Client: This site mixes charged side chains, exposed backbone and aromatic patches. How can a nanobody cover it without stranding polar groups that were comfortable in water? My target is the PHD finger protein ALFIN-LIKE, from flowering plants.

Target: MDGGAPYNPRTVEEVFRDFKGRRAGLIKALTTDVEEFYQQCDPEKENLCLYGFPSEQWEVNLPAEEVPPELPEPALGINFARDGMQEKDWLSLVAVHSDVWLLSVAFYFGARFGFDKTDSEGLGMIFNSLSLI

Starting nanobody: QVQLAESGGGLVQPGGSLRLSCSASGGSFNRYIMGWYRQAPGKQRELVASIGSSRSGKTNYADSVKGRFTISRDNVEKRVYLEMNNLKPEDTAVYYCNAYVIVPDYWGQGTQVTVSS

Consultant: It has to supply polar partners while fitting closely against the greasy parts. The structures and outcomes I describe are plausible but unverified model predictions, not measurements. Numbering runs sequentially along each chain, with no antibody scheme. Each variant is compared with the parent, the best design so far.

Client: Would ordering R31Y with V103L give me a better binder than I have now?

Consultant: No, a worse one is predicted. In the parent, CDR1 Arg31 forms a salt bridge with target Glu65 and hydrogen bonds to the backbone of Leu62 and Pro63. CDR3 Val103 rests against target Leu71, Tyr108 and Phe109. The variant cannot be placed reliably, so I can't assign blame.

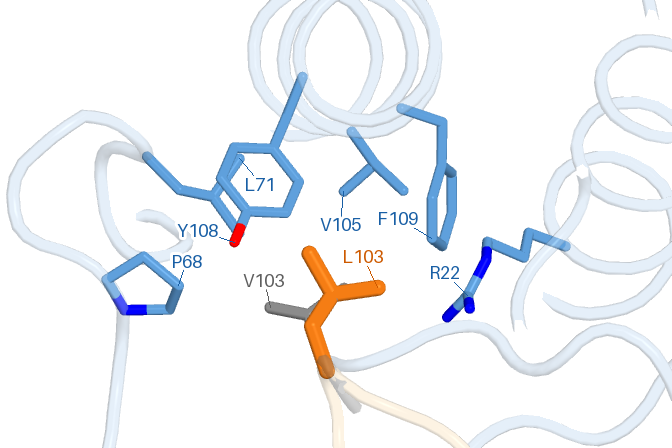
V103L near target Leu71, Tyr108 and Phe109, with the old side chain gray, the new one orange and target residues blue. Dashes in these pictures mark polar contacts in a single prediction; the description keeps to bonds found in a majority of the models.

Client: Tell me plainly whether S28R with S56I helps or harms binding.

Consultant: It is predicted to harm it. Binder Ser28 in CDR1 and Ser56 in CDR2 only graze target Glu65 and Glu59, respectively. Again no trustworthy pose emerges, and such light contacts don't explain why.

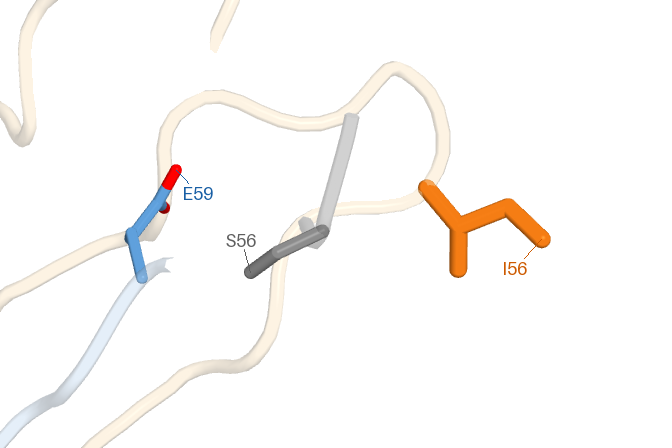
S56I near target Glu59, with the variant laid onto the parent's pose.

Client: How would you characterise the impact of I102L with Y106H on the bound state?

Consultant: The modelled bound state is destabilised. CDR3 Ile102 nestles among target Tyr51, Phe53, Ala64 and Trp101. Leucine keeps the backbone bond to target Arg22 but trades Phe53 and Ala64 for Leu71. Binder His106 loses tyrosine's contact with target Pro6, and binder Asp105 loses its salt bridge to Arg22. Either substitution could be responsible.

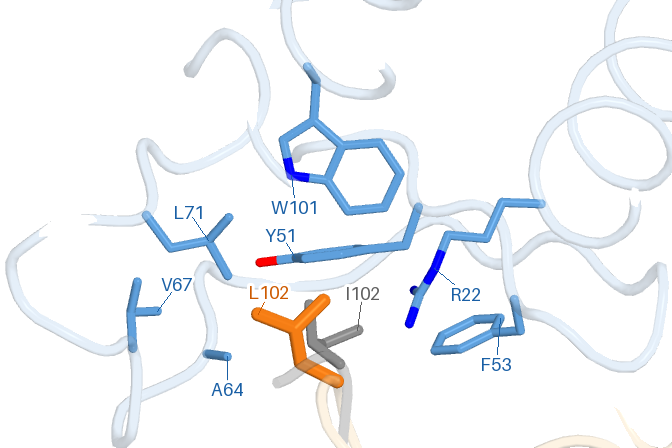
I102L amid target Arg22, Tyr51, Phe53, Leu71 and Trp101.

Client: Give a verdict on R31Y alone: tighter, looser, or same binding?

Consultant: Looser, by prediction. Tyrosine hydrogen bonds to target Tyr51 and lies along Asn61 to Ala64, but gives up the Glu65 salt bridge. Binder Arg55 and Lys58 also lose hydrogen bonds to target Val60 and Gln57. The ring's new contacts apparently don't repay that disturbance.

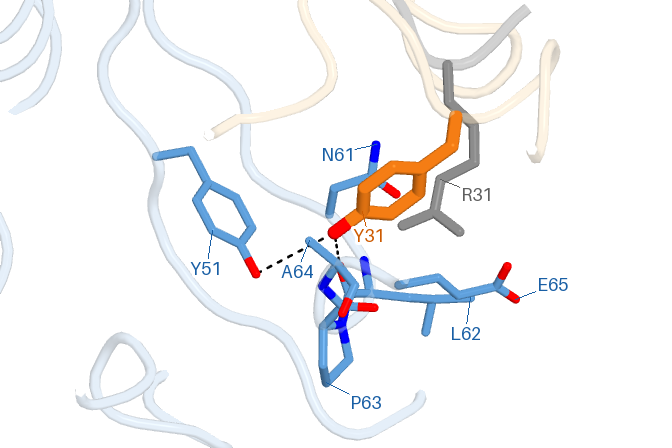
R31Y beside target Tyr51 and Asn61 through Glu65.

Client: Would the I33R variant hurt the binder's grip on the target?

Consultant: No, predicted binding holds steady. CDR1 Ile33 lies across the target's strand residues Phe53, Gln57 and Glu59. Arginine adds a hydrogen bond to Gln57 and a salt bridge to Glu59. However, the pose shifts, and binder Ser50 and Lys58 lose links to target Gln57 and Asp33, perhaps cancelling the gain.

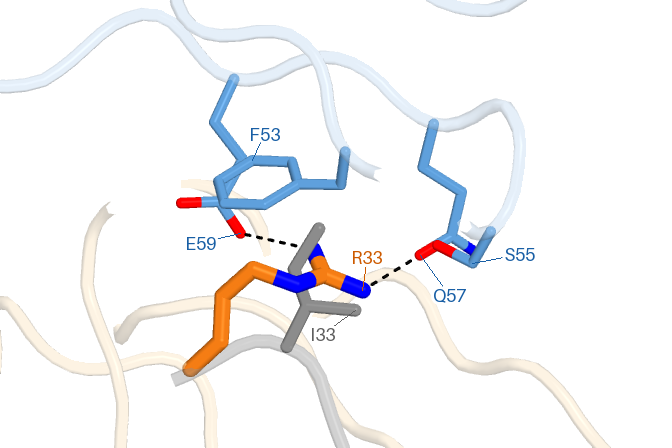
I33R facing target Phe53, Gln57 and Glu59.

Client: Would ordering R31K with I33L get me a better binder?

Consultant: No, I expect an equivalent one. Binder Leu33 covers the same three residues as isoleucine. Binder Lys31 drops arginine's contacts, instead touching target Leu62 and bonding through its backbone to Asn61. The Glu65 salt bridge therefore looks dispensable.

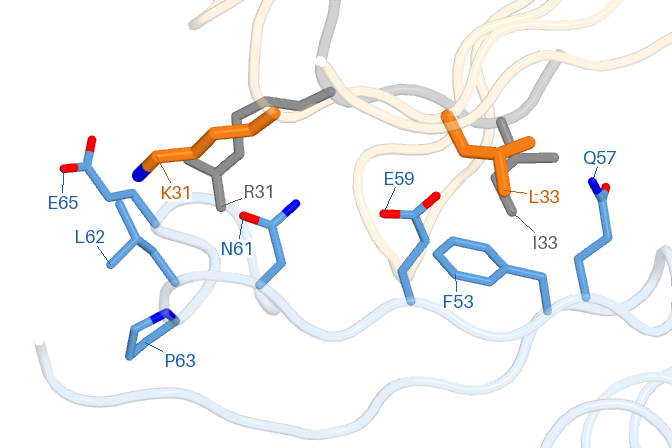
R31K and I33L near target Phe53, Gln57, Glu59, Asn61 and Leu62.

Client: Plainly, does Y100I help or harm?

Consultant: Neither, really, in the prediction. CDR3 Tyr100 covers target Phe53, Pro54 and Ser55, and isoleucine keeps the first two. Binder Arg31 and Asp105 lose bonds to target Pro63 and Arg22 without evident cost. An aromatic ring seems unnecessary here.

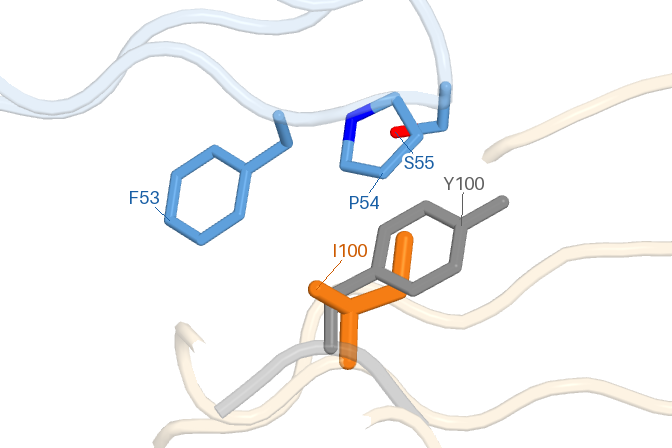
Y100I against target Phe53, Pro54 and Ser55.

Client: What do Y100E and V103L together do to the bound state?

Consultant: They are predicted to stabilise it. Binder Glu100 keeps tyrosine's three contacts and adds hydrogen bonds to target Ser55, at both side chain and backbone. Its carbon stem can pack while its carboxylate accepts bonds, which may suit this partly polar loop. Binder Leu103 sits against target Leu71, Val105 and Phe109. I can't divide the credit, but both substitutions enter the new parent.

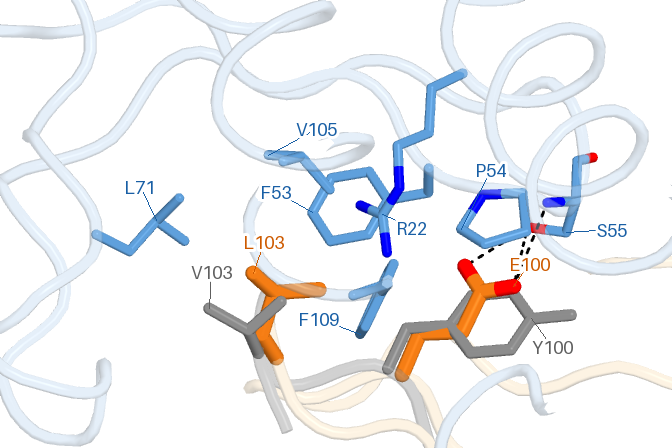
V103L and Y100E with target Phe53, Pro54, Ser55, Leu71, Val105 and Phe109.

Client: Your verdict on S50Y with D105A: tighter, looser, or the same?

Consultant: Looser, as modelled. In CDR2, Tyr50 retains serine's hydrogen bond to target Gln57 and also packs against it. In CDR3, Ala105 removes a negative charge near target Asp18 and pairs its backbone with target Tyr7. Both look reasonable, so the contacts leave this decline unexplained.

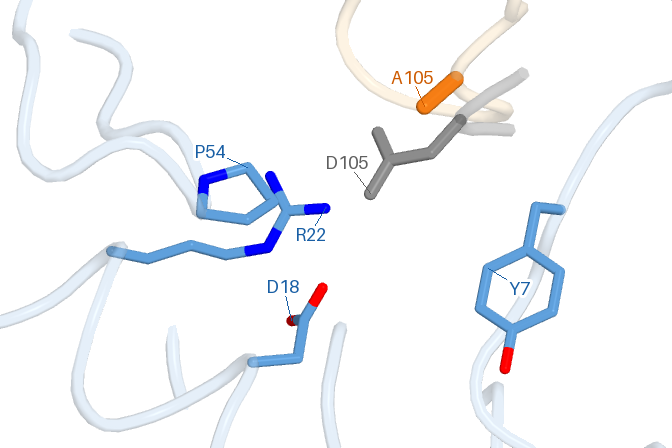
D105A near target Tyr7, Asp18 and Arg22.

Client: Would S53G hurt the grip?

Consultant: Yes, it should weaken binding, going by the prediction. CDR2 Ser53 holds target Glu59 through both backbone and hydroxyl, and glycine keeps only the backbone bond. Having no side chain may cost both contact and loop stiffness.

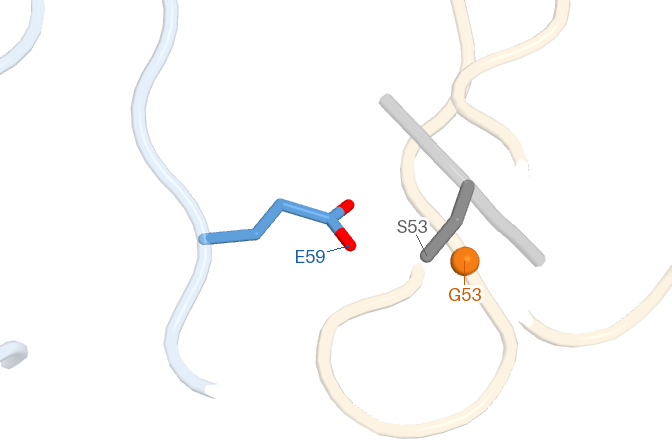
S53G beside target Glu59.

Client: Would ordering S50Y by itself improve on the parent?

Consultant: No, it is computed to bind worse. This time the ring leans on target Gln57 without serine's hydrogen bond, and binder Ile102 loses touch with target Val67. Since Tyr50 also fared poorly when that bond survived, I suspect its bulk is a problem.

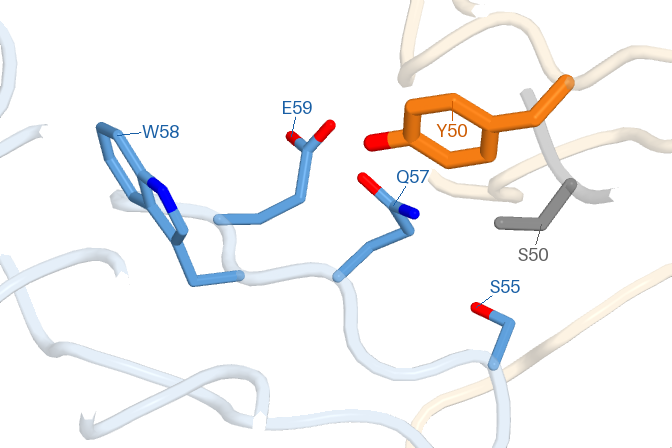
S50Y alongside target Ser55, Gln57, Trp58 and Glu59.

Client: Tell me whether I33L with I51W helps or harms.

Consultant: It harms predicted binding. Binder Leu33 keeps target Phe53 and Gln57 but loses Glu59. CDR2 Ile51 only brushed Gln57, and tryptophan finds no lasting partner. Binder Glu100 also loses its bond to the target's Ser55 backbone. Leu33 was tolerated earlier, so tryptophan is the likelier cause, though it isn't isolated.

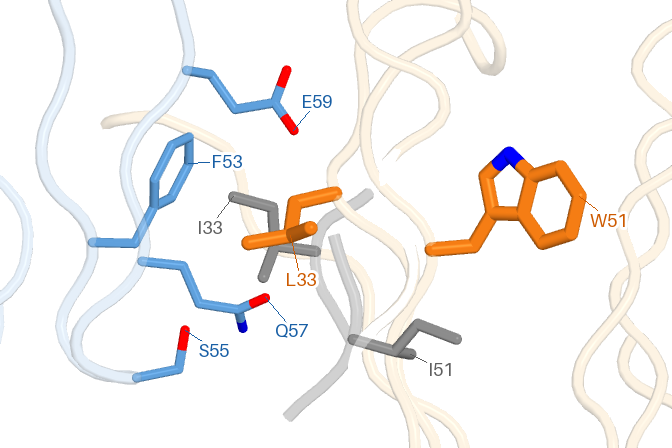
I33L and I51W near target Phe53, Ser55, Gln57 and Glu59.

Client: How would you describe the bound state with S50L and E100V?

Consultant: Greatly destabilised, in the model. Binder Leu50 touches target Gln57 but cannot replace serine's hydrogen bond. Binder Val100 keeps only target Phe53, losing Pro54 and both bonds to Ser55. Together they probably leave neighbouring polar groups on the target without partners.

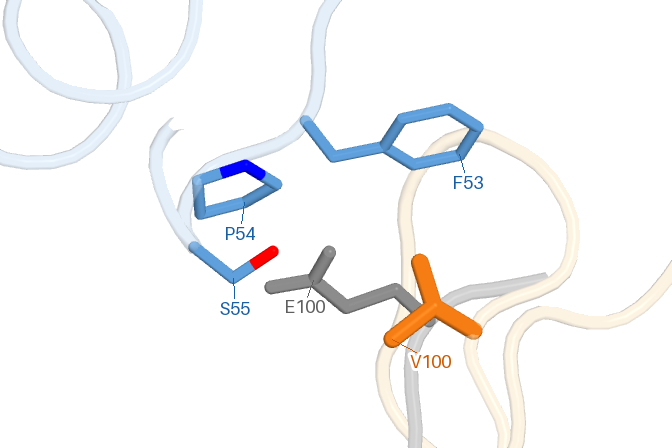
E100V opposite target Phe53, Pro54 and Ser55.

Client: And V101K: tighter, looser, or the same?

Consultant: Tighter is the prediction. CDR3 Val101 has no stable contact, whereas the long, positive lysine reaches target Glu66 for a salt bridge. Binder Ser50 and Lys58 also gain contacts along target Ser55 to Trp58, although binder Ser53 loses its backbone bond to Glu59. The charge pairing, the resettling or both may contribute. Lys101 is carried forward.

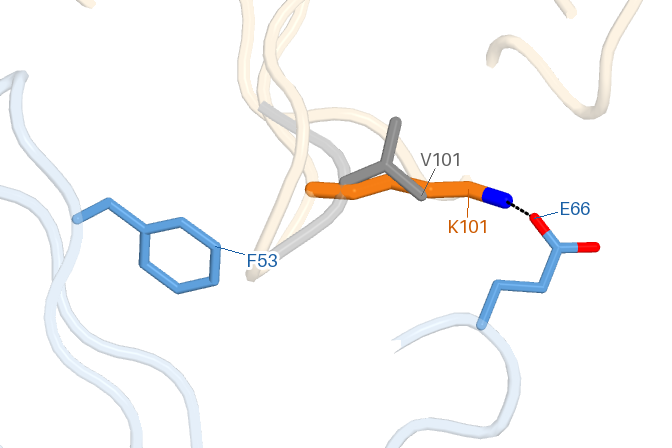
V101K with target Phe53 and Glu66.

Client: Would L103Y with D105S hurt the binder's grip?

Consultant: No, I expect them to improve it. Binder Tyr103 keeps leucine's contacts with target Pro68, Leu71 and Phe109, gives up Tyr108, and adds packing and a hydrogen bond with Asn8. A ring tipped with a hydroxyl plausibly suits a greasy patch with a polar rim. Binder Ser105 preserves aspartate's backbone pairing with target Tyr7 without the charge. Neither is tested alone, and both join the parent.

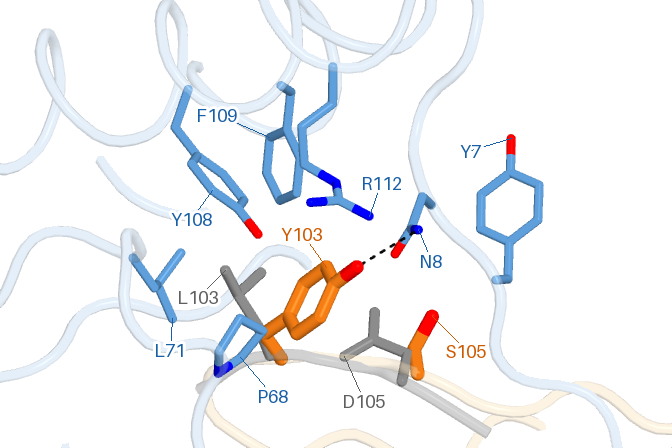
L103Y and D105S near target Tyr7, Asn8, Pro68, Leu71 and Phe109.

Client: Would ordering S53L with P104A give me something better?

Consultant: No, the predicted binding is equivalent. Binder Leu53 replaces the hydrogen bond to target Glu59 with packing, so that bond seems less important than having a side chain there. CDR3 Ala104 loses proline's contact with target Pro6 and merely skims Asn8. The parent stays.

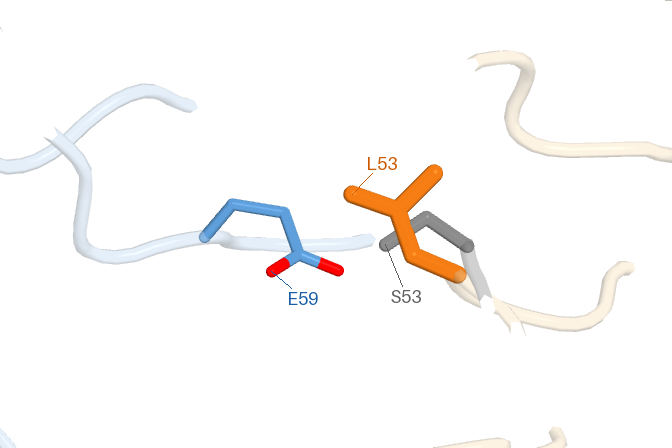
S53L next to target Glu59.

Client: Plainly, does S50I with R55L help or harm?

Consultant: It harms, according to the model. Binder Ser50 now hydrogen bonds to target Gln57 and the Ser55 backbone, while isoleucine only presses on Gln57. Framework Leu47 loses target Ser55 and Glu56, and binder Lys58 loses its backbone bond to Gln57. CDR2 position 55 makes only glancing contact either way, so I suspect Ile50, without proof.

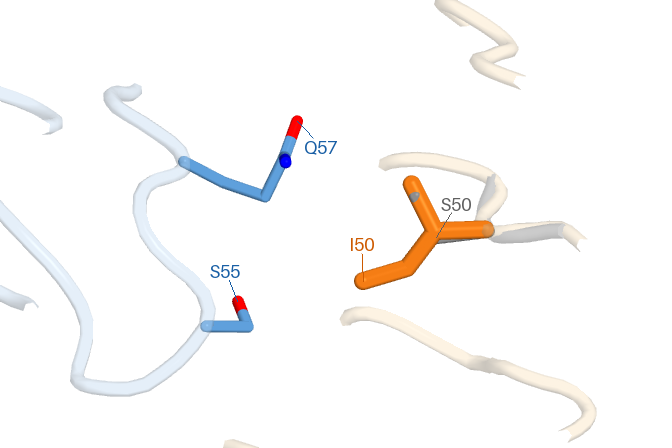
S50I near target Ser55 and Gln57, with the parent laid onto the variant's pose.

Client: Which design is best overall?

Consultant: The one carrying Y100E, V101K, V103Y and D105S, all in CDR3. It is predicted to bind far better than the start, with a confidently modelled interface.

Final nanobody: QVQLAESGGGLVQPGGSLRLSCSASGGSFNRYIMGWYRQAPGKQRELVASIGSSRSGKTNYADSVKGRFTISRDNVEKRVYLEMNNLKPEDTAVYYCNAEKIYPSYWGQGTQVTVSS

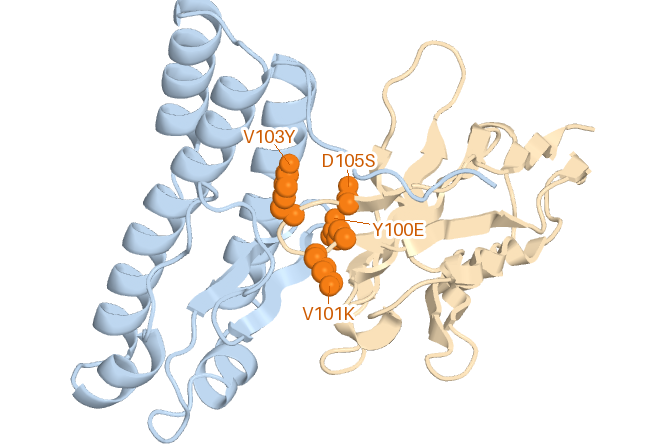
The final complex, with the target pale blue, the binder pale orange and side chains differing from the start as orange spheres.

Client: So what does this target want from a binder?

Consultant: The predictions favor polar partners along target Ser55 to Glu59: a small serine at binder position 50, glutamate at 100, and the backbone of Lys58, whose side chain pairs with target Glu36. Binder position 33 covers target Phe53 and tolerates isoleucine, leucine or arginine.

In CDR3, they favor Ile102 against target Tyr51 and Phe53, Tyr103 spanning the Leu71 and Phe109 patch and Asn8, and Ser105 and Tyr106 along the target's N-terminal loop. Lysine is preferred at binder position 101, although its Glu66 salt bridge is not evident in the final model.

They disfavor bulky or greasy residues at binder position 50, glycine at 53 and tyrosine at 31. Above all, they argue against making positions 50 and 100 greasy together, which removes the target's hydrogen-bond partners.